The target was prefoldin subunit beta, part of a chaperone complex that captures unfolded proteins. Its binding site lay mainly along helices and mixed hydrophobic side chains with polar and charged ones.

Target sequence: MDNPNTQDIQALVQELQLARNQIQTVSTQINEISLTLESLSKQDKNRPVFRAVGNLLLEVDDRDELVNELSTSKETFESHLQRMVERENELRSQYDSVVSSME

The starting design, an 86-residue helical minibinder: MSEEERRLRRLLEEYERLSRELRELAEELKEEAGDEKAYENIMDDPDFMDFMIEFPLGNPDSVAQVVSLVRQQIEVAKSKLERARQ

Predicted starting complex, target first:
Amino acid sequence: MDNPNTQDIQALVQELQLARNQIQTVSTQINEISLTLESLSKQDKNRPVFRAVGNLLLEVDDRDELVNELSTSKETFESHLQRMVERENELRSQYDSVVSSME
Amino acid sequence: MSEEERRLRRLLEEYERLSRELRELAEELKEEAGDEKAYENIMDDPDFMDFMIEFPLGNPDSVAQVVSLVRQQIEVAKSKLERARQ
Repeated sequence: MDNPNTQDIQALVQELQLARNQIQTVSTQINEISLTLESLSKQDKNRPVFRAVGNLLLEVDDRDELVNELSTSKETFESHLQRMVERENELRSQYDSVVSSME
Repeated sequence: MSEEERRLRRLLEEYERLSRELRELAEELKEEAGDEKAYENIMDDPDFMDFMIEFPLGNPDSVAQVVSLVRQQIEVAKSKLERARQ
């Protein structure tokens, strides 16, 4: 049976790992949205835009609506990312505190 | 049905099942642990989790990543309940 400090560290590591995985997942989505928006801004407005839905390519009817949708989605992901980063920082601080108390 | 379509269907069914389990655990944590911070730290926002599934537009690899995240959230929630019950 582990002592209480070991169990506290194991719990903090578990929560820290979750926070890091949340950050990674959301960061990946933000990066993909940003690249898509950049590509859309550089493309000739007369050229058709297609989006992938499963294994289909569907022509986008309203390009400006897609840009607004992507921008809104990016803002949503960024807001949640900020909370996740704040949580990770708090967990890291708690971890450092517990480790220091064991020395 | 293609291999990719079967995989996506399995992943979406799994997400639905895991999401129900997570919501049940969240209720138990509020009732038994009384920790409002536990909800924010484990669950984030259930509507945002659904948003992350829908946004990839059915890309199985992206859905699998979200499913893996929900599984991890469940493990954390169960550990917190076990600690509260000791």

All structures and binding effects described here were predicted by computer, not measured in a laboratory. Each mutant was compared with the working design, the best one up to that point.

## Phenylalanine 51 to tyrosine

Phe51, in the binder's second helix, rested against target Ser73 and Phe77. Changing it to tyrosine left predicted binding about the same. Tyr51 kept both contacts and hydrogen-bonded to Ser73, suggesting that the ring mattered more than the added hydroxyl. Phenylalanine stayed.

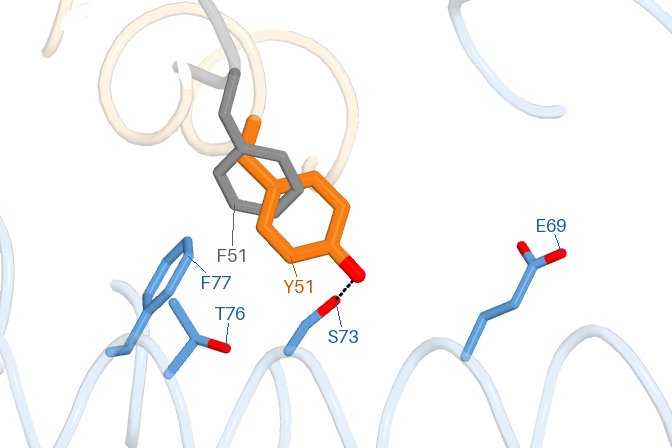
Binder phenylalanine 51 (gray) to tyrosine (orange), with target Glu69, Ser73, Thr76 and Phe77 (blue). Dashes in these pictures mark polar contacts in a single prediction; the text counts only contacts that most of the models share.

## Glutamate 75 to asparagine

Binder Glu75, in the third helix, only grazed target Gln14. The asparagine mutant underperformed in silico and was dropped. Asn75 still grazed Gln14, while binder Phe55 traded target Ile33 for Glu69. The local contacts offered no explanation, though asparagine's poor helix propensity may have contributed.

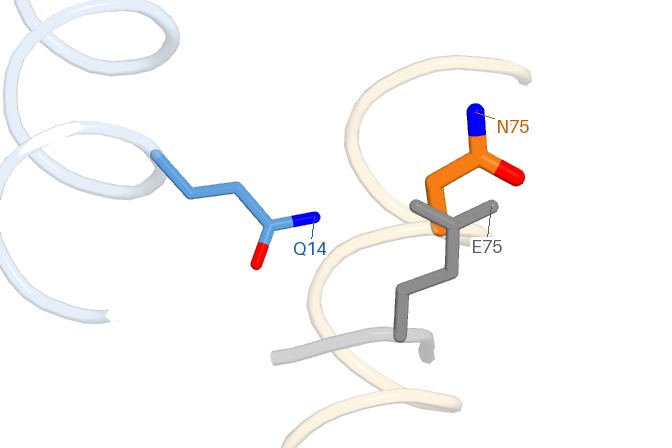
Binder glutamate 75 to asparagine, beside target Gln14.

## Phenylalanine 48 to histidine

The binder's second helix set Phe48 among target Val26, Thr76, Phe77 and His80. Histidine here was predicted to impair binding and was rejected. It made no steady contact, the binder shifted, and binder Asp44 and Asp45 lost their hold on target His80, Asp44 also losing target Arg83. A smaller, more polar ring probably filled this largely hydrophobic patch poorly.

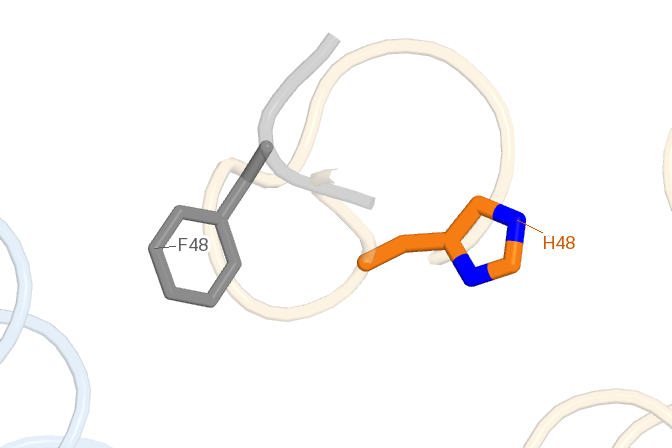
Binder phenylalanine 48 to histidine, with the earlier binder superimposed on the new pose.

## Methionine 49 to tyrosine

Binder Met49, also in the second helix, had no lasting target contact. With tyrosine, computed binding went up, and this mutant became the working design. Tyr49 hydrogen-bonded to target Gln22, an addition that may have outweighed the loss of contacts from binder Asp44 and Asp45 to target His80.

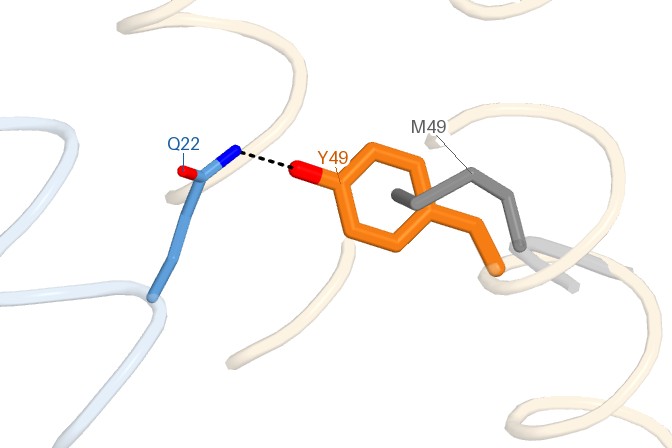
Binder methionine 49 to tyrosine, beside target Gln22.

## Serine 62 to lysine

Ser62, in the binder's third helix, brushed target Gln29. Lysine made little difference in the calculation and was not kept. It formed a hydrogen bond to target Gln29 and a salt bridge to Glu32, but the cost of desolvating and ordering a flexible side chain may have cancelled their benefit.

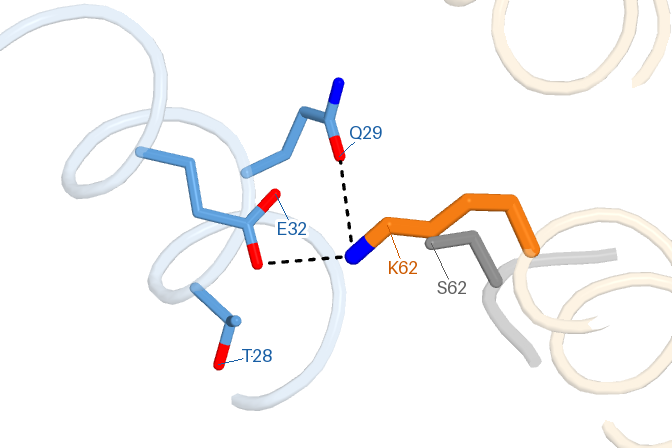
Binder serine 62 to lysine, with target Thr28, Gln29 and Glu32.

## Proline 56 to valine

Pro56 sat in the binder's second helix without a steady target partner. The valine mutant outperformed the working design in silico and replaced it. Val56 only skimmed target Gln29, while binder Lys80 gained packing against target Glu15. Proline lacks the backbone amide hydrogen used in helical bonding, so its removal may have eased the local geometry.

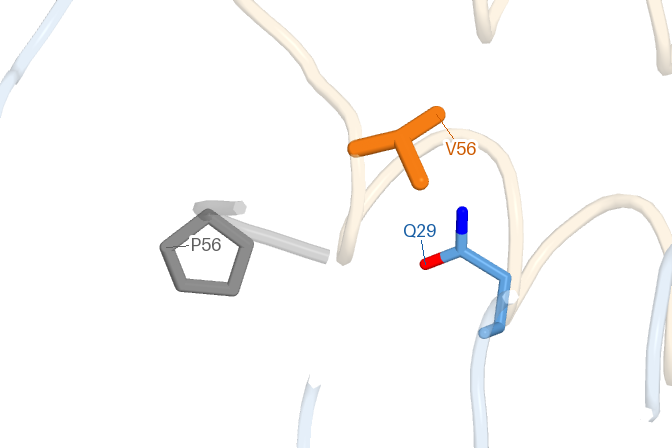
Binder proline 56 to valine near target Gln29, with the earlier binder superimposed on the new pose.

## Valine 76 to lysine

Binder Val76, in the third helix, nestled against target Gln14, Glu15 and Leu18. Lysine was predicted to diminish binding sharply and was discarded. The mutant could not be placed confidently, leaving its contacts unknown. A long, charged side chain probably did not fit where compact valine had met Leu18.

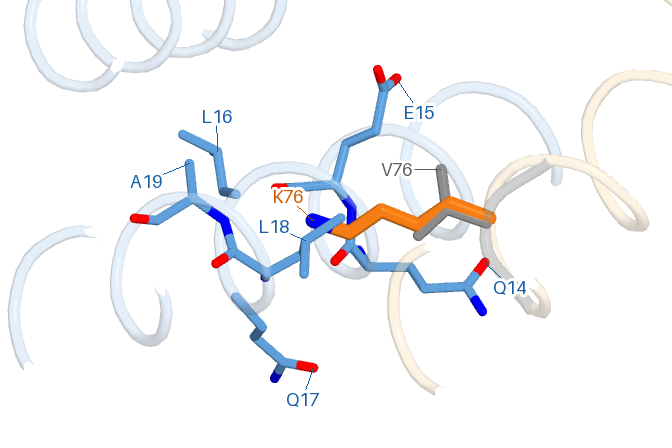
Binder valine 76 to lysine, superimposed on the earlier pose, with target residues Gln14 through Ala19.

## Leucine 69 to glutamate

Leu69, in the binder's third helix, lay against target Asn21, Gln22 and Thr25. The calculation disfavored glutamate, so leucine remained. Binder Glu69 retained Gln22 and Thr25, hydrogen-bonding to the latter, but lost Asn21, and binder Asp45 lost its hydrogen bonds to target Gln22 and His80. Partly burying a charge was likely costly, even among polar neighbors.

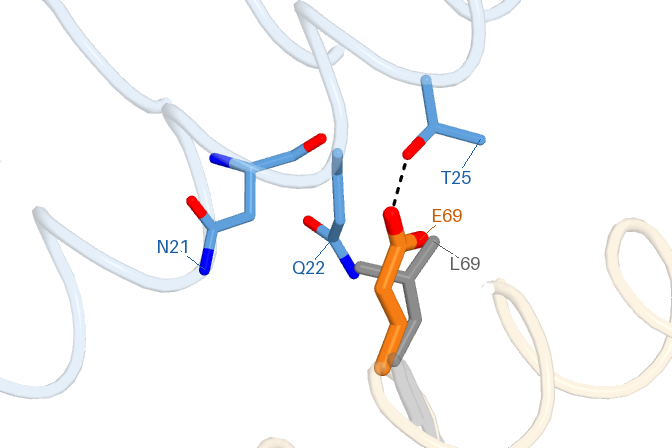
Binder leucine 69 to glutamate, with target Asn21, Gln22 and Thr25.

## Phenylalanine 51 to lysine

In the working design, binder Phe51 touched target Ser73, Thr76 and Phe77. Computed binding went down steeply with lysine, which was rejected. Lys51 found no stable partner and the binder moved, separating its Phe55 from target Ser73 and its Val76 from target Leu18. Since tyrosine had been tolerated, aromatic packing here probably helped anchor the binder.

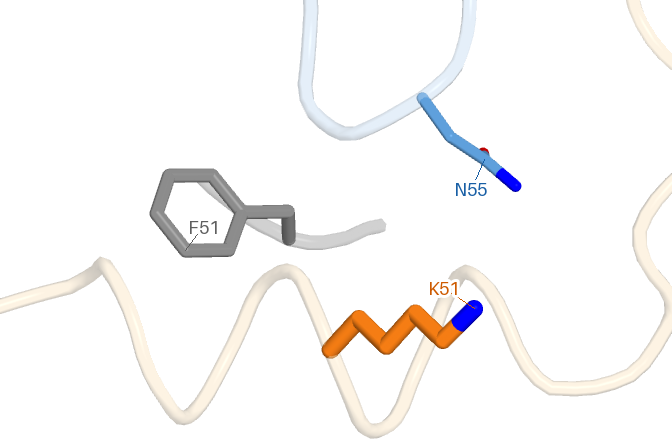
Binder phenylalanine 51 to lysine near target Asn55, with the earlier binder superimposed on the new pose.

## Aspartate 44 to lysine

Binder Asp44, in the second helix, formed a salt bridge with target Arg83. Reversing its charge with lysine was about neutral in silico, and aspartate stayed. Lys44 merely brushed target His80, and binder Asp45 lost its links to target His80 and Arg87. These polar contacts apparently contributed little overall.

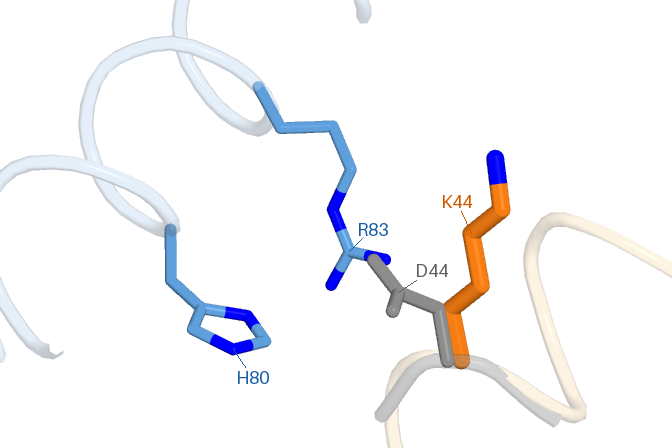
Binder aspartate 44 to lysine, with target His80 and Arg83.

## Arginine 83 to lysine

The binder's own Arg83, late in its third helix, paired with target Asp8. Lysine left computed binding essentially unchanged and was not adopted. It preserved the salt bridge, as expected of another long, positive side chain.

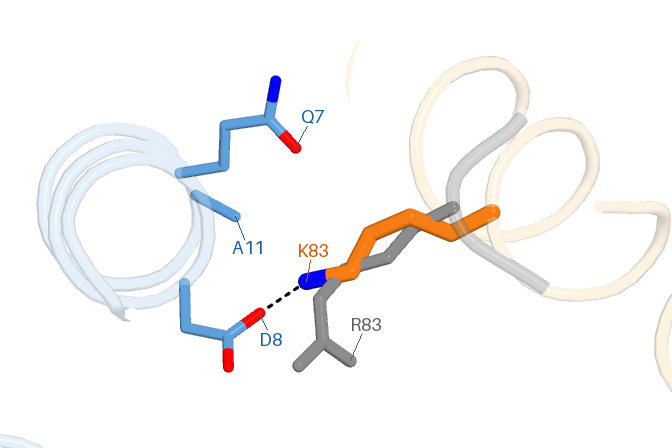
Binder arginine 83 to lysine, with target Gln7, Asp8 and Ala11.

## Aspartate 45 to serine

From the second helix, binder Asp45 hydrogen-bonded to target Gln22 and His80 and formed a salt bridge with Arg87. The serine mutant performed comparably in silico and was set aside. Ser45 kept only a faint contact with Gln22, so those bonds may have offered little advantage over bonds to water.

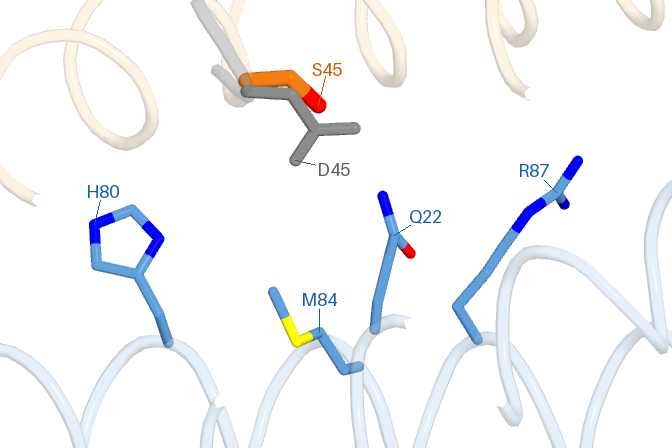
Binder aspartate 45 to serine, with target Gln22, His80, Met84 and Arg87.

## Glutamate 75 to lysine

Binder Glu75, just within reach of target Gln14, was changed to lysine. Predicted binding held steady, and glutamate was retained. Lys75 made no lasting target contact. Lysine and glutamate both suit helices better than asparagine, consistent with a mainly structural role for this position.

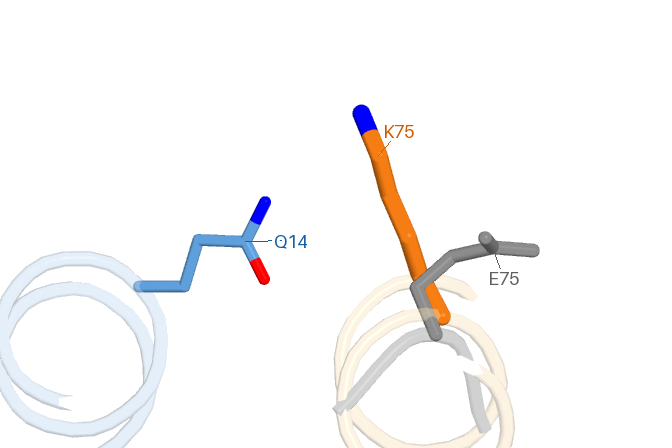
Binder glutamate 75 to lysine, beside target Gln14.

## Leucine 69 to arginine

Arginine replaced binder Leu69, which had covered target Asn21, Gln22 and Thr25. The substitution was strongly disfavored by the calculation and discarded. No reliable arrangement of the complex emerged. Both charges had now fared poorly here, suggesting a need for nonpolar packing, with arginine's bulk perhaps an added penalty.

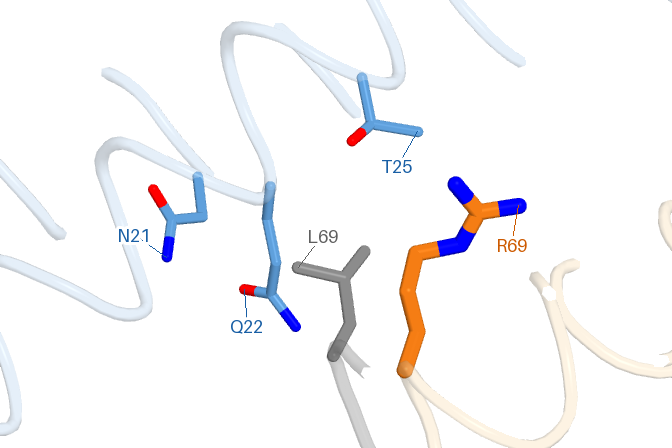
Binder leucine 69 to arginine, with target Asn21, Gln22 and Thr25.

## Arginine 83 to asparagine

Binder Arg83, the salt-bridge partner of target Asp8, was shortened to asparagine. The calculation showed no clear preference, so arginine stayed. Asn83 lightly touched target Gln7, Asp8 and Ala11, and binder Gln86 gained a hydrogen bond to Gln7. The salt bridge seemed dispensable or easily compensated.

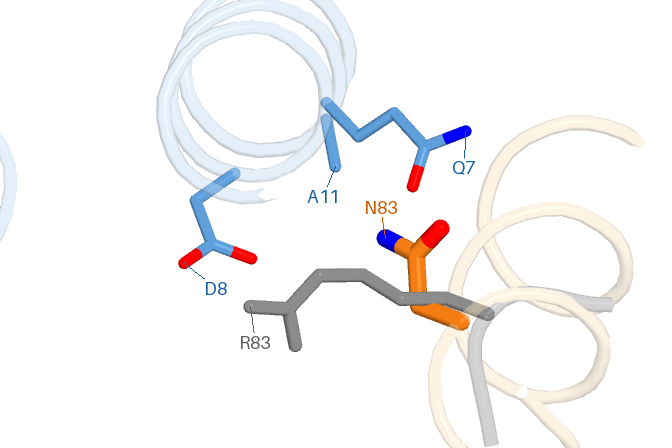
Binder arginine 83 to asparagine, with target Gln7, Asp8 and Ala11.

## Glutamate 5 to leucine

Glu5, in the binder's first helix, grazed Asn55 in a target loop. Leucine had little predicted effect and was not kept. Leu5 made no steady contact, and binder Asp45 lost its bonds to target His80 and Arg87. The loop contact was probably peripheral.

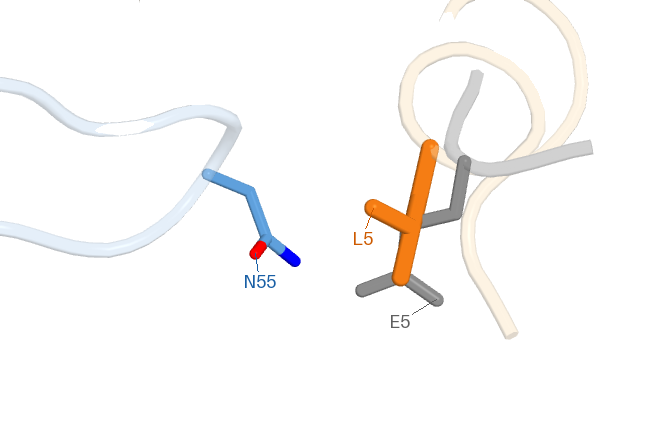
Binder glutamate 5 to leucine, beside target Asn55.

## Proline 46 to alanine

Binder Pro46, in the second helix, had no regular contact with the target. Alanine was predicted to boost binding and entered the working design. Ala46 had no partner either, but binder Glu5, Asp44 and Gln72 gained packing against target Asn55, His80 and Leu18, respectively. The benefit was likely indirect, with alanine steadying the helix that carried binder Phe48 and Phe51.

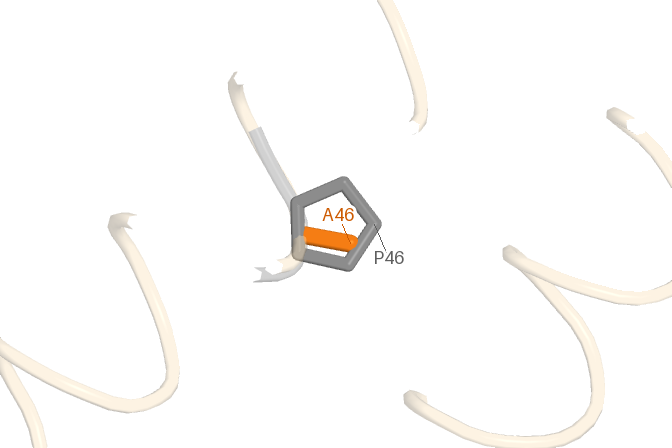
Binder proline 46 to alanine, with no target residue near enough to show.

## Arginine 83 to phenylalanine

Phenylalanine took the place of binder Arg83, still paired with target Asp8. Computed binding scarcely moved, and the working design stood. Phe83 only skimmed target Gln7 and Asp8, and binder Lys80 lost packing against target Glu15. Tolerance of charged, polar and aromatic residues suggested an undemanding edge position.

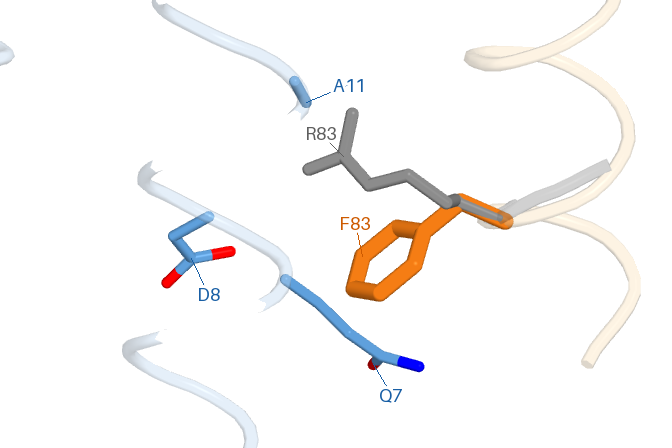
Binder arginine 83 to phenylalanine, with target Gln7, Asp8 and Ala11.

## What the predictions favored

The best design combined methionine 49 to tyrosine, proline 56 to valine and proline 46 to alanine, and far outperformed the starting design in silico.

Its sequence: MSEEERRLRRLLEEYERLSRELRELAEELKEEAGDEKAYENIMDDADFYDFMIEFVLGNPDSVAQVVSLVRQQIEVAKSKLERARQ

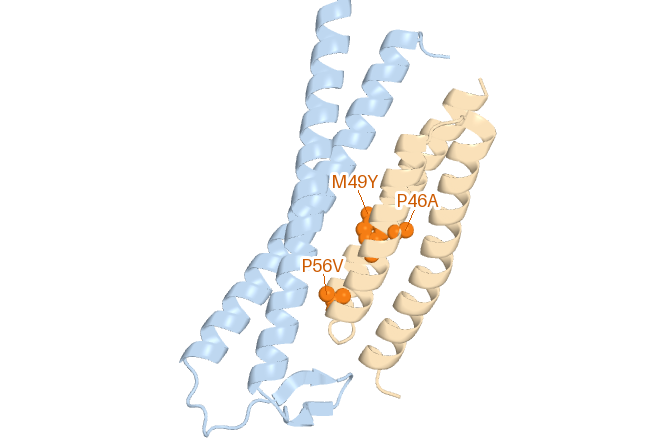
The whole complex, with the target pale blue, the binder pale orange and side chains differing from the start as orange spheres.

The modelled interface rested mainly on two binder helices. On the second, Phe48, Phe51 and Phe55 gathered around target Phe77, while Tyr49 hydrogen-bonded to target Gln22. The predictions favored phenylalanine at binder position 48, phenylalanine or tyrosine at 51, and tyrosine at 49; Phe55 was never varied. On the third helix they favored aliphatic side chains, with binder Leu69 against target Asn21, Gln22 and Thr25, and binder Val76 against target Gln14, Glu15 and Leu18.

Salt bridges at binder positions 44, 45, 62 and 83 came or went with little predicted effect. The calculations argued for preserving the hydrophobic contacts and the helices presenting them, and for avoiding histidine at binder position 48, charges at 51, 69 and 76, asparagine at 75, and proline at 46 and 56.